The target is a DUF4325 domain-containing protein from Candidatus Peregrinibacteria.

Target sequence: MILLMRNFGEKLDSRPAGREAWLAMQPRLREISPEEKMTLDFDGVLLLTPSFADEFVTRLLTEYPQRVILKSTNRNVTVQKTLEFLRETWERKPDMQ

Starting nanobody, numbered sequentially along the chain: QVQLQESGGGLVQAGGSLRLSCAASGHIFIGDAWGWFRQAPGKEREFVGAIFSIGGSTSYADSVKDRFTISRDNAKNTVYLEMNNLKPEDTAVYYCAAFGIDPDSPDLGELDVYWGQGTQVTVSS

Co-folded model of the target and the binder:
Amino acid sequence: MILLMRNFGEKLDSRPAGREAWLAMQPRLREISPEEKMTLDFDGVLLLTPSFADEFVTRLLTEYPQRVILKSTNRNVTVQKTLEFLRETWERKPDMQ
Amino acid sequence: QVQLQESGGGLVQAGGSLRLSCAASGHIFIGDAWGWFRQAPGKEREFVGAIFSIGGSTSYADSVKDRFTISRDNAKNTVYLEMNNLKPEDTAVYYCAAFGIDPDSPDLGELDVYWGQGTQVTVSS
């Protein structure tokens, strides 16, 4: 499954927005195959903050261990810095492309 | 220039408590997240805990869960780390970090990460 993060907006900059994105994904997440990986593609995201990413990305990593791939993480400096900061908080590091 | 200042470190006996503080200088607006990290001699820096946004959601490393508590005081632009039931393994230099926005720029693309200088915590057996 490939998820374009820009579908939640170009500016992913608050915890409430992260919670809305999380809730919107729940029907799709319940239907994924047990071994299926999820790719989060950050292409087209202009702003990502730690609060949004913690509400969505951190939670996804926790609930679906070893099934999350982060892609296009170095196309925007705010996305890159936010994900590099949060990566320090994660016990298991996801694949980042 | 130093933008974050830790305080409250020191020597404490095992089982004791300490409270660390980290204050941002008044010209930096910390609008998203604070983090605490630590580095013991001869080890890599490790995550301790974080507190996110105004809602105050927190996350902790498993090694400190239920013993350490992060809180923030937005009026003082300060984050705290309350450390209880300290163990010799908690001995490290503790660093705070924060994601902030320059208040002189309306452009959210100027989000940056600020680090403190560190404060030593030593837990004796």

Every structure and every effect on binding described here is computed, not measured.

## Candidate 1

I54D+F99Q+L108K is expected to enhance affinity greatly. The starting nanobody cannot be placed reliably on the target, but this one can. In CDR2, binder D54 lies against target S14, R15 and S51 and hydrogen-bonds to the R15 backbone. Aspartate suits such a site, since the first turn of a helix exposes backbone NH groups. In CDR3, Q99 rests on target P50 and hydrogen-bonds to T82, while binder K108 makes no lasting contact. No single swap can take the credit, and all three go forward in the new parent sequence.

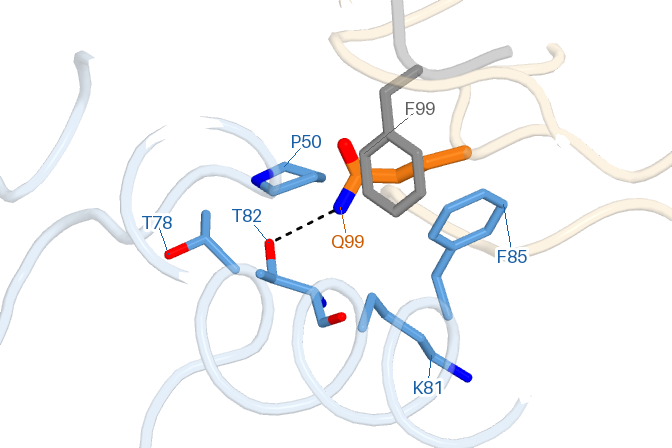
F99Q beside target P50, T78, K81, T82 and F85, with the old side chain gray, the new one orange and target residues blue. In every panel, a dashed line is a polar contact in that particular model; a bond that most other predictions lack is treated as absent in the text.

## Candidate 2

With A97Y+D112L, predicted affinity falls sharply. In CDR3, Y97 reaches target F85, which alanine only grazes, but L112 gives up the aspartate's salt bridge to target K81. Binder S57 also lets go of target R15. The extra aromatic contact apparently cannot offset these polar losses, and the parent sequence stays.

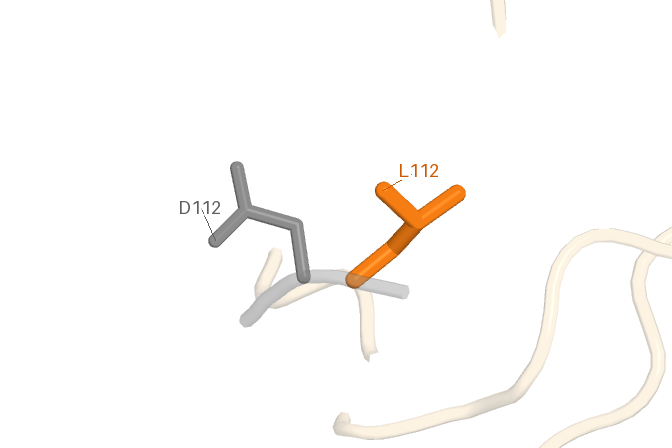
D112L, with the old binder laid onto the new pose and no target residue near enough to draw.

## Candidate 3

D32T+A33N+A98G is expected to reduce affinity. In the parent sequence, CDR1 residue D32 sits against target T49, P50 and S51 and hydrogen-bonds to S51; threonine keeps none of this. Binder N33 retains target F85 but loses P50, and G98 in CDR3 drops a faint contact with F85. The pose shifts too, so the cost is hard to assign. None of the swaps is kept.

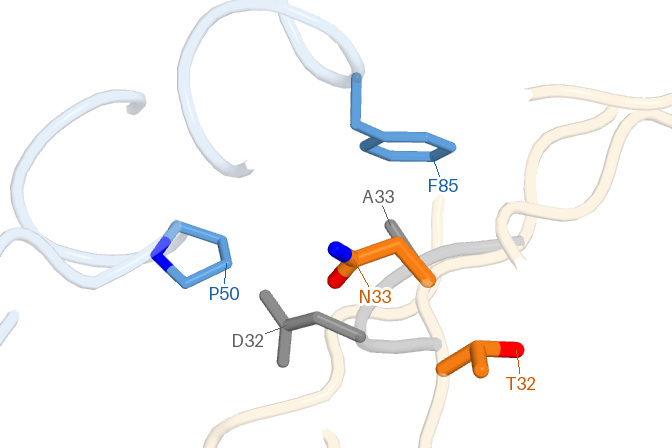
D32T+A33N near target P50 and F85, with the old binder laid onto the new pose.

## Candidate 4

Predicted affinity falls with S57R+E110P. In CDR2, the small S57 hydrogen-bonds to target R15. Arginine instead forms a salt bridge with target D54, but brings its positive charge close to R15, which may cancel the benefit. In CDR3, proline at 110 trades contact with target V77 for T78, and neighboring binder L111 loses target K81. The parent sequence is unchanged.

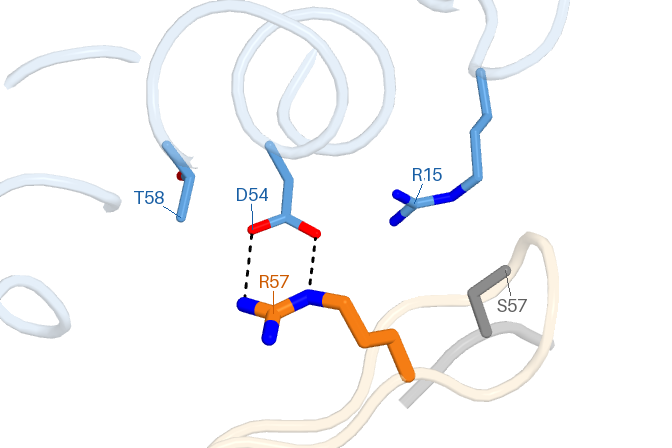
S57R with target R15, D54 and T58.

## Candidate 5

D54S+D112V is expected to reduce affinity greatly and is set aside. Binder S54 only brushes target R15, P16 and S51, without the aspartate's backbone hydrogen bond, and binder V112 cannot pair with target K81. The swap at 112 also removes a negative charge near target E84, but any relief seems small beside the loss of both acidic anchors.

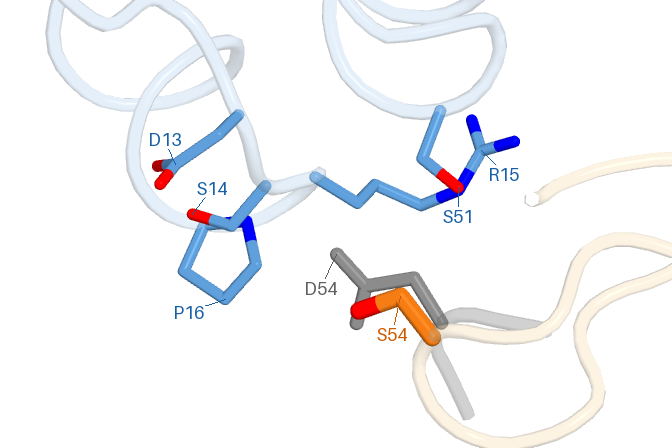
D54S with target D13, S14, R15, P16 and S51.

## Candidate 6

For S53V+D54E, predicted affinity falls steeply. Binder E54 keeps the negative charge, yet only skims target D13, S14, R15 and S51 and loses the backbone hydrogen bond. This suggests that the site needs the shorter reach of aspartate. Binder V53 loses a light touch on target S51 and may share the blame. Neither swap goes forward.

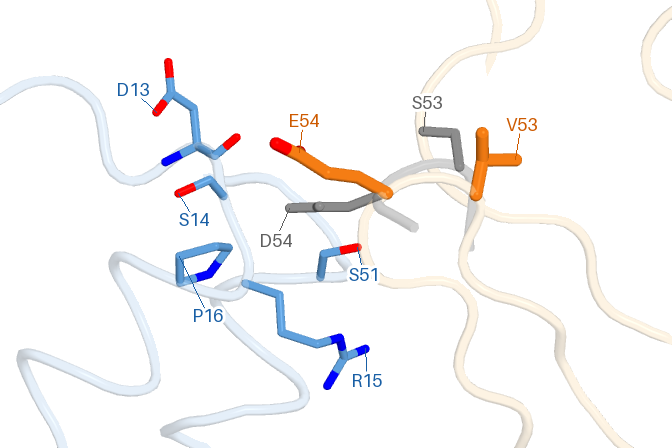
S53V+D54E with target D13, S14, R15, P16 and S51.

## Candidate 7

D32F+D54E+D112Y brings a large fall in predicted affinity and is dropped. No reliable pose emerges, so there are no new contacts to read. The replaced aspartates bond to target S51, R15 and K81 respectively, and two bulky aromatics and a longer acid probably cannot reproduce those polar links.

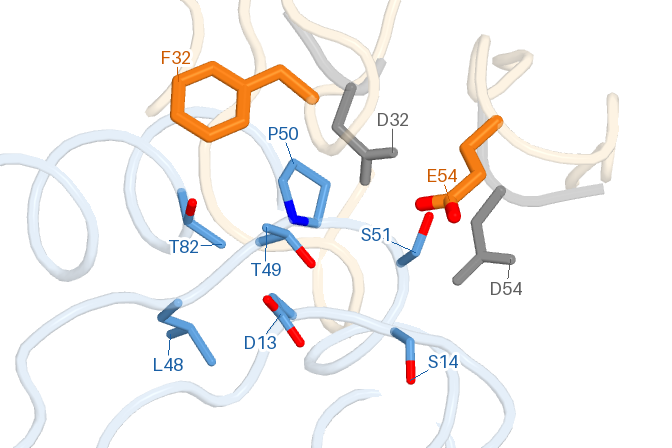
D32F+D54E laid onto the earlier pose, near target D13, S14, T49, P50 and S51.

## Candidate 8

With I28T+I101R, predicted affinity rises. Neither position 28 in CDR1 nor 101 in CDR3 holds a steady target contact, before or after. Elsewhere, binder Q99 gains packing against target K81 and F85, while binder D32 loses target T49 and its hydrogen bonds to S51. The contacts do not clearly explain the gain, though replacing two hydrophobic side chains with polar ones may alter how the loops settle. This candidate becomes the parent sequence.

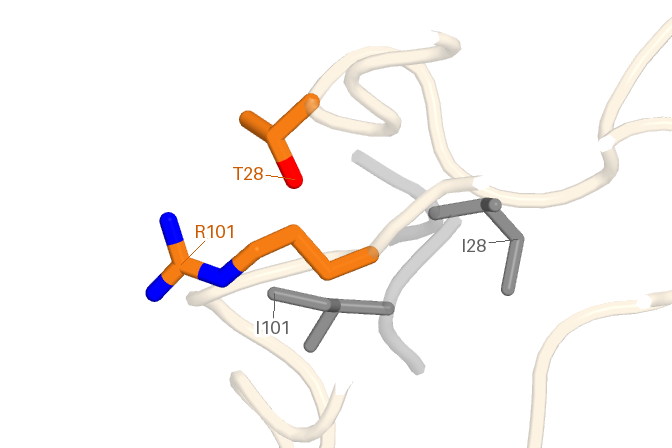
I28T+I101R, with the old binder laid onto the new pose and no target residue near enough to draw.

## Candidate 9

D32G+G35A is expected to reduce affinity sharply. In CDR1, A35 meets target F85 more fully than glycine does, but G32 scarcely reaches target P50. The pose moves, and binder D54, S57 and Q99 each lose some packing. A looser loop at 32 or crowding at 35 could be responsible. The parent sequence stands.

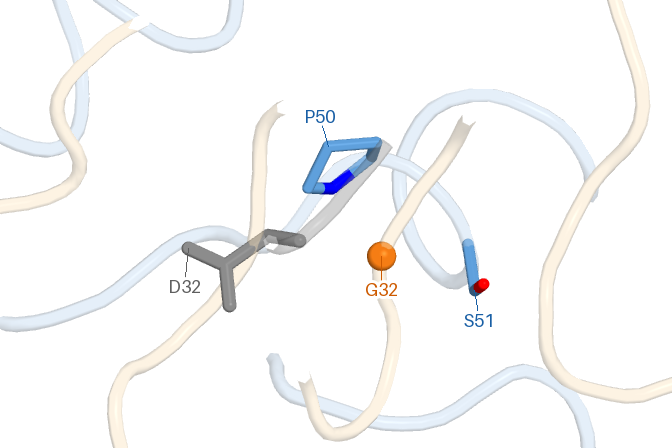
D32G with target P50 and S51.

## Candidate 10

Predicted affinity falls heavily with F52D+S57Q, and the binder can no longer be placed with confidence. In the parent sequence, which is retained, F52 of CDR2 spans target P50, S51, D54 and L86. Aspartate would remove that broad nonpolar face and put an acid near target D54. This is a plausible cause, although glutamine at 57 may also disturb the hydrogen bond to target R15.

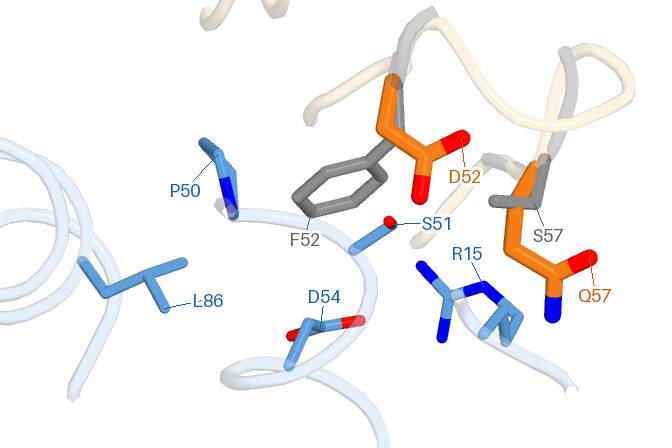
F52D+S57Q laid onto the earlier pose, with target R15, P50, S51, D54 and L86.

## Candidate 11

W34L+V113E is expected to reduce affinity greatly, leaves no dependable pose and is discarded. Binder V113 nestles against target K81, E84 and F85, where glutamate would face a like charge and an aromatic ring. Binder W34 hardly meets target F85, but a large residue there may support the nanobody's own fold, so either swap could do the damage.

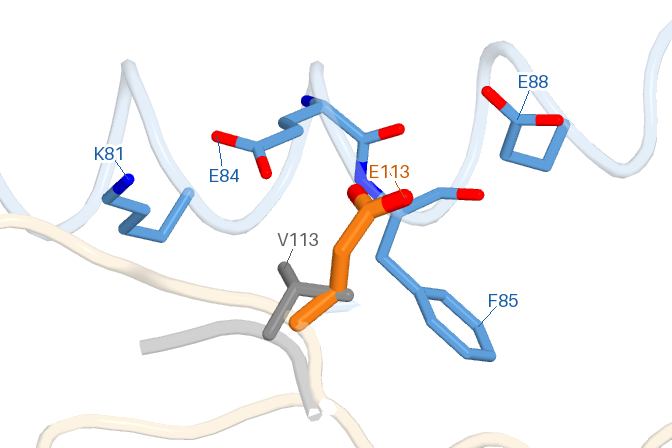
V113E laid onto the earlier pose, with target K81, E84, F85 and E88.

## Candidate 12

With S57R+Q99M, predicted affinity falls. Binder M99 still fits against target P50, K81 and F85, but touches T82 without the glutamine's hydrogen bond. Binder R57 again pairs with target D54 while sitting near the positive R15, and framework R45 loses its salt bridge to target E88. Similar packing may not make up for lost polar bonds. Neither swap is adopted.

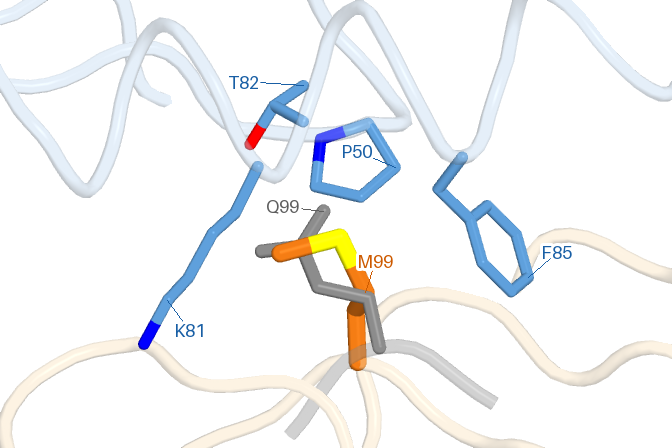
Q99M with target P50, K81, T82 and F85.

## Candidate 13

D54P+V113T is expected to reduce affinity by a wide margin. Proline cannot supply the hydrogen bonds that binder D54 makes to target S51 and the R15 backbone. Threonine resembles valine in shape but is more polar, and at 113 it only grazes target K81 and F85. Both patches appear to loosen, despite a new hydrogen bond from binder Q99 to the target K81 backbone. The parent sequence stays.

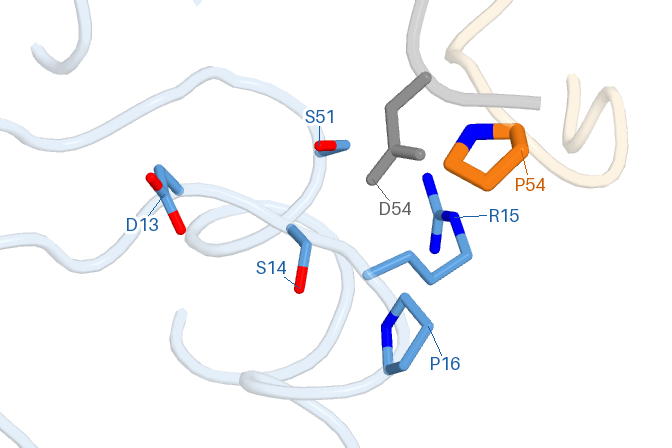
D54P with target D13, S14, R15, P16 and S51.

## Candidate 14

For S57R+L111V, predicted affinity falls sharply, and the pair is dropped. Binder R57 repeats its mix of attraction to target D54 and repulsion from R15. In CDR3, L111 covers target T78 and K81, whereas the shorter valine reaches only T78. Binder Q99 also loses K81, so thinner packing around that lysine may add to the cost.

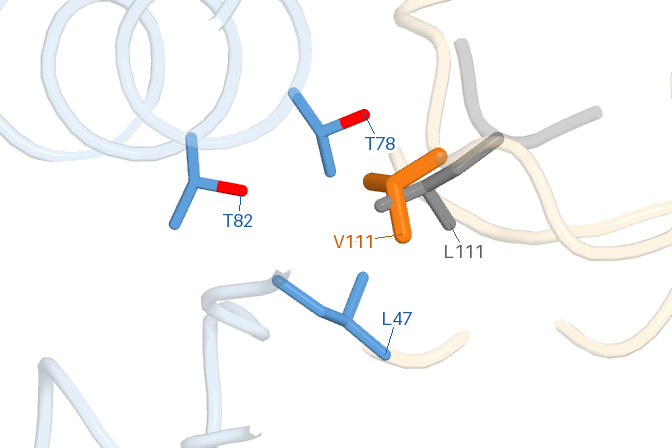
L111V near target L47, T78 and T82, with the old binder laid onto the new pose.

## Candidate 15

A33L+S57R+V113I leaves predicted affinity about level. The pose shifts, and binder R57 now pairs with target D54 and hydrogen-bonds to T89, without the close approach to R15. Binder L33 adds target L86 to its contacts, while binder I113 keeps target K81 and F85 but loses E84. Binder R45 gives up its salt bridge to target E88, and binder D54 its bond to the target R15 backbone. Gains and losses seem to balance, and the parent sequence is kept.

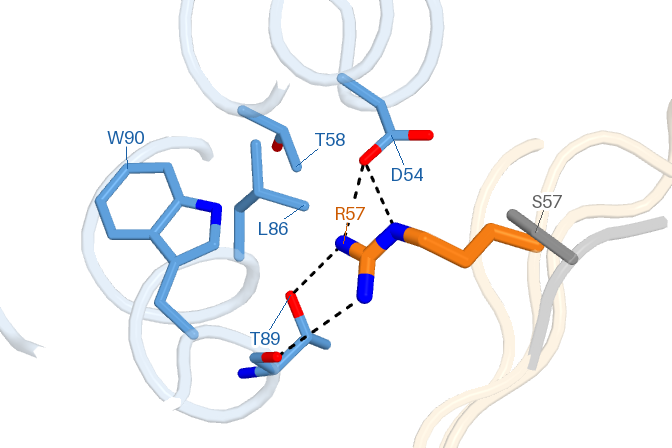
S57R near target D54, T58, L86, T89 and W90, with the old binder laid onto the new pose.

## Candidate 16

A33G+L111S is expected to reduce affinity. Without its methyl group, binder position 33 makes only glancing contact with target P50 and F85. Binder S111 keeps target T78 but loses K81. Both swaps strip nonpolar surface from the interface, which probably explains the result, and neither is kept.

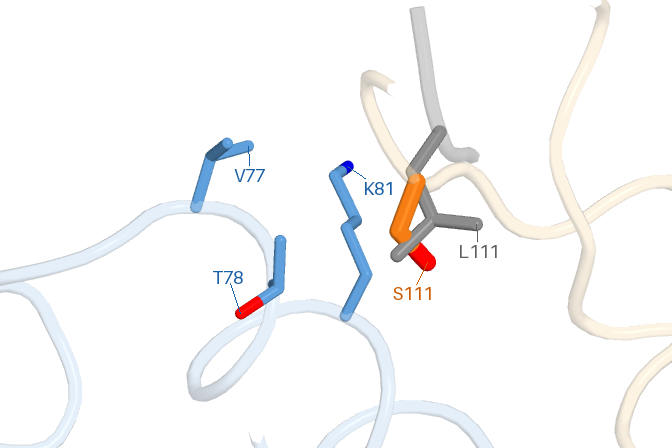
L111S with target V77, T78 and K81.

## Final design

The best design overall is candidate 8, carrying I28T+I54D+F99Q+I101R+L108K. Its predicted affinity is far above that of the starting nanobody, and its interface is modelled with confidence.

Final sequence: QVQLQESGGGLVQAGGSLRLSCAASGHTFIGDAWGWFRQAPGKEREFVGAIFSDGGSTSYADSVKDRFTISRDNAKNTVYLEMNNLKPEDTAVYYCAAQGRDPDSPDKGELDVYWGQGTQVTVSS

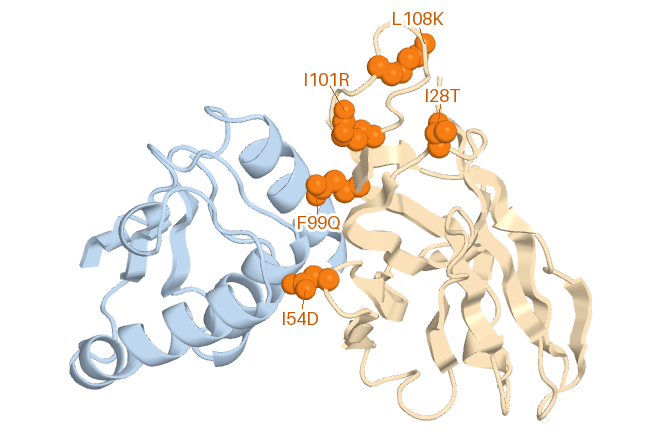
The final complex, with the target pale blue, the binder pale orange and side chains that differ from the start as orange spheres.

## What the target wants

Because the swaps come in groups, preferences at single positions are inferences. Around target P50, F85 and L86, the predictions favor nonpolar cover from an aromatic at binder 52 and at least a methyl group at 33. Along the target helix bearing T78, K81 and F85, they favor aliphatic residues at binder 111 and 113, with glutamine at 99 to hydrogen-bond to target T82. Framework F37, R45, F47 and W115 meet target E88 and T89, though no candidate tests them.

For polar anchors, the predictions favor aspartate at binder 54 for target S51 and the R15 backbone, a small serine at binder 57 for target R15, and an acid at binder 112 for target K81. They disfavor replacing either aspartate, even with glutamate at 54, putting acids at 52 or 113, trimming 32, 33 or 111, and placing a positive charge beside target R15.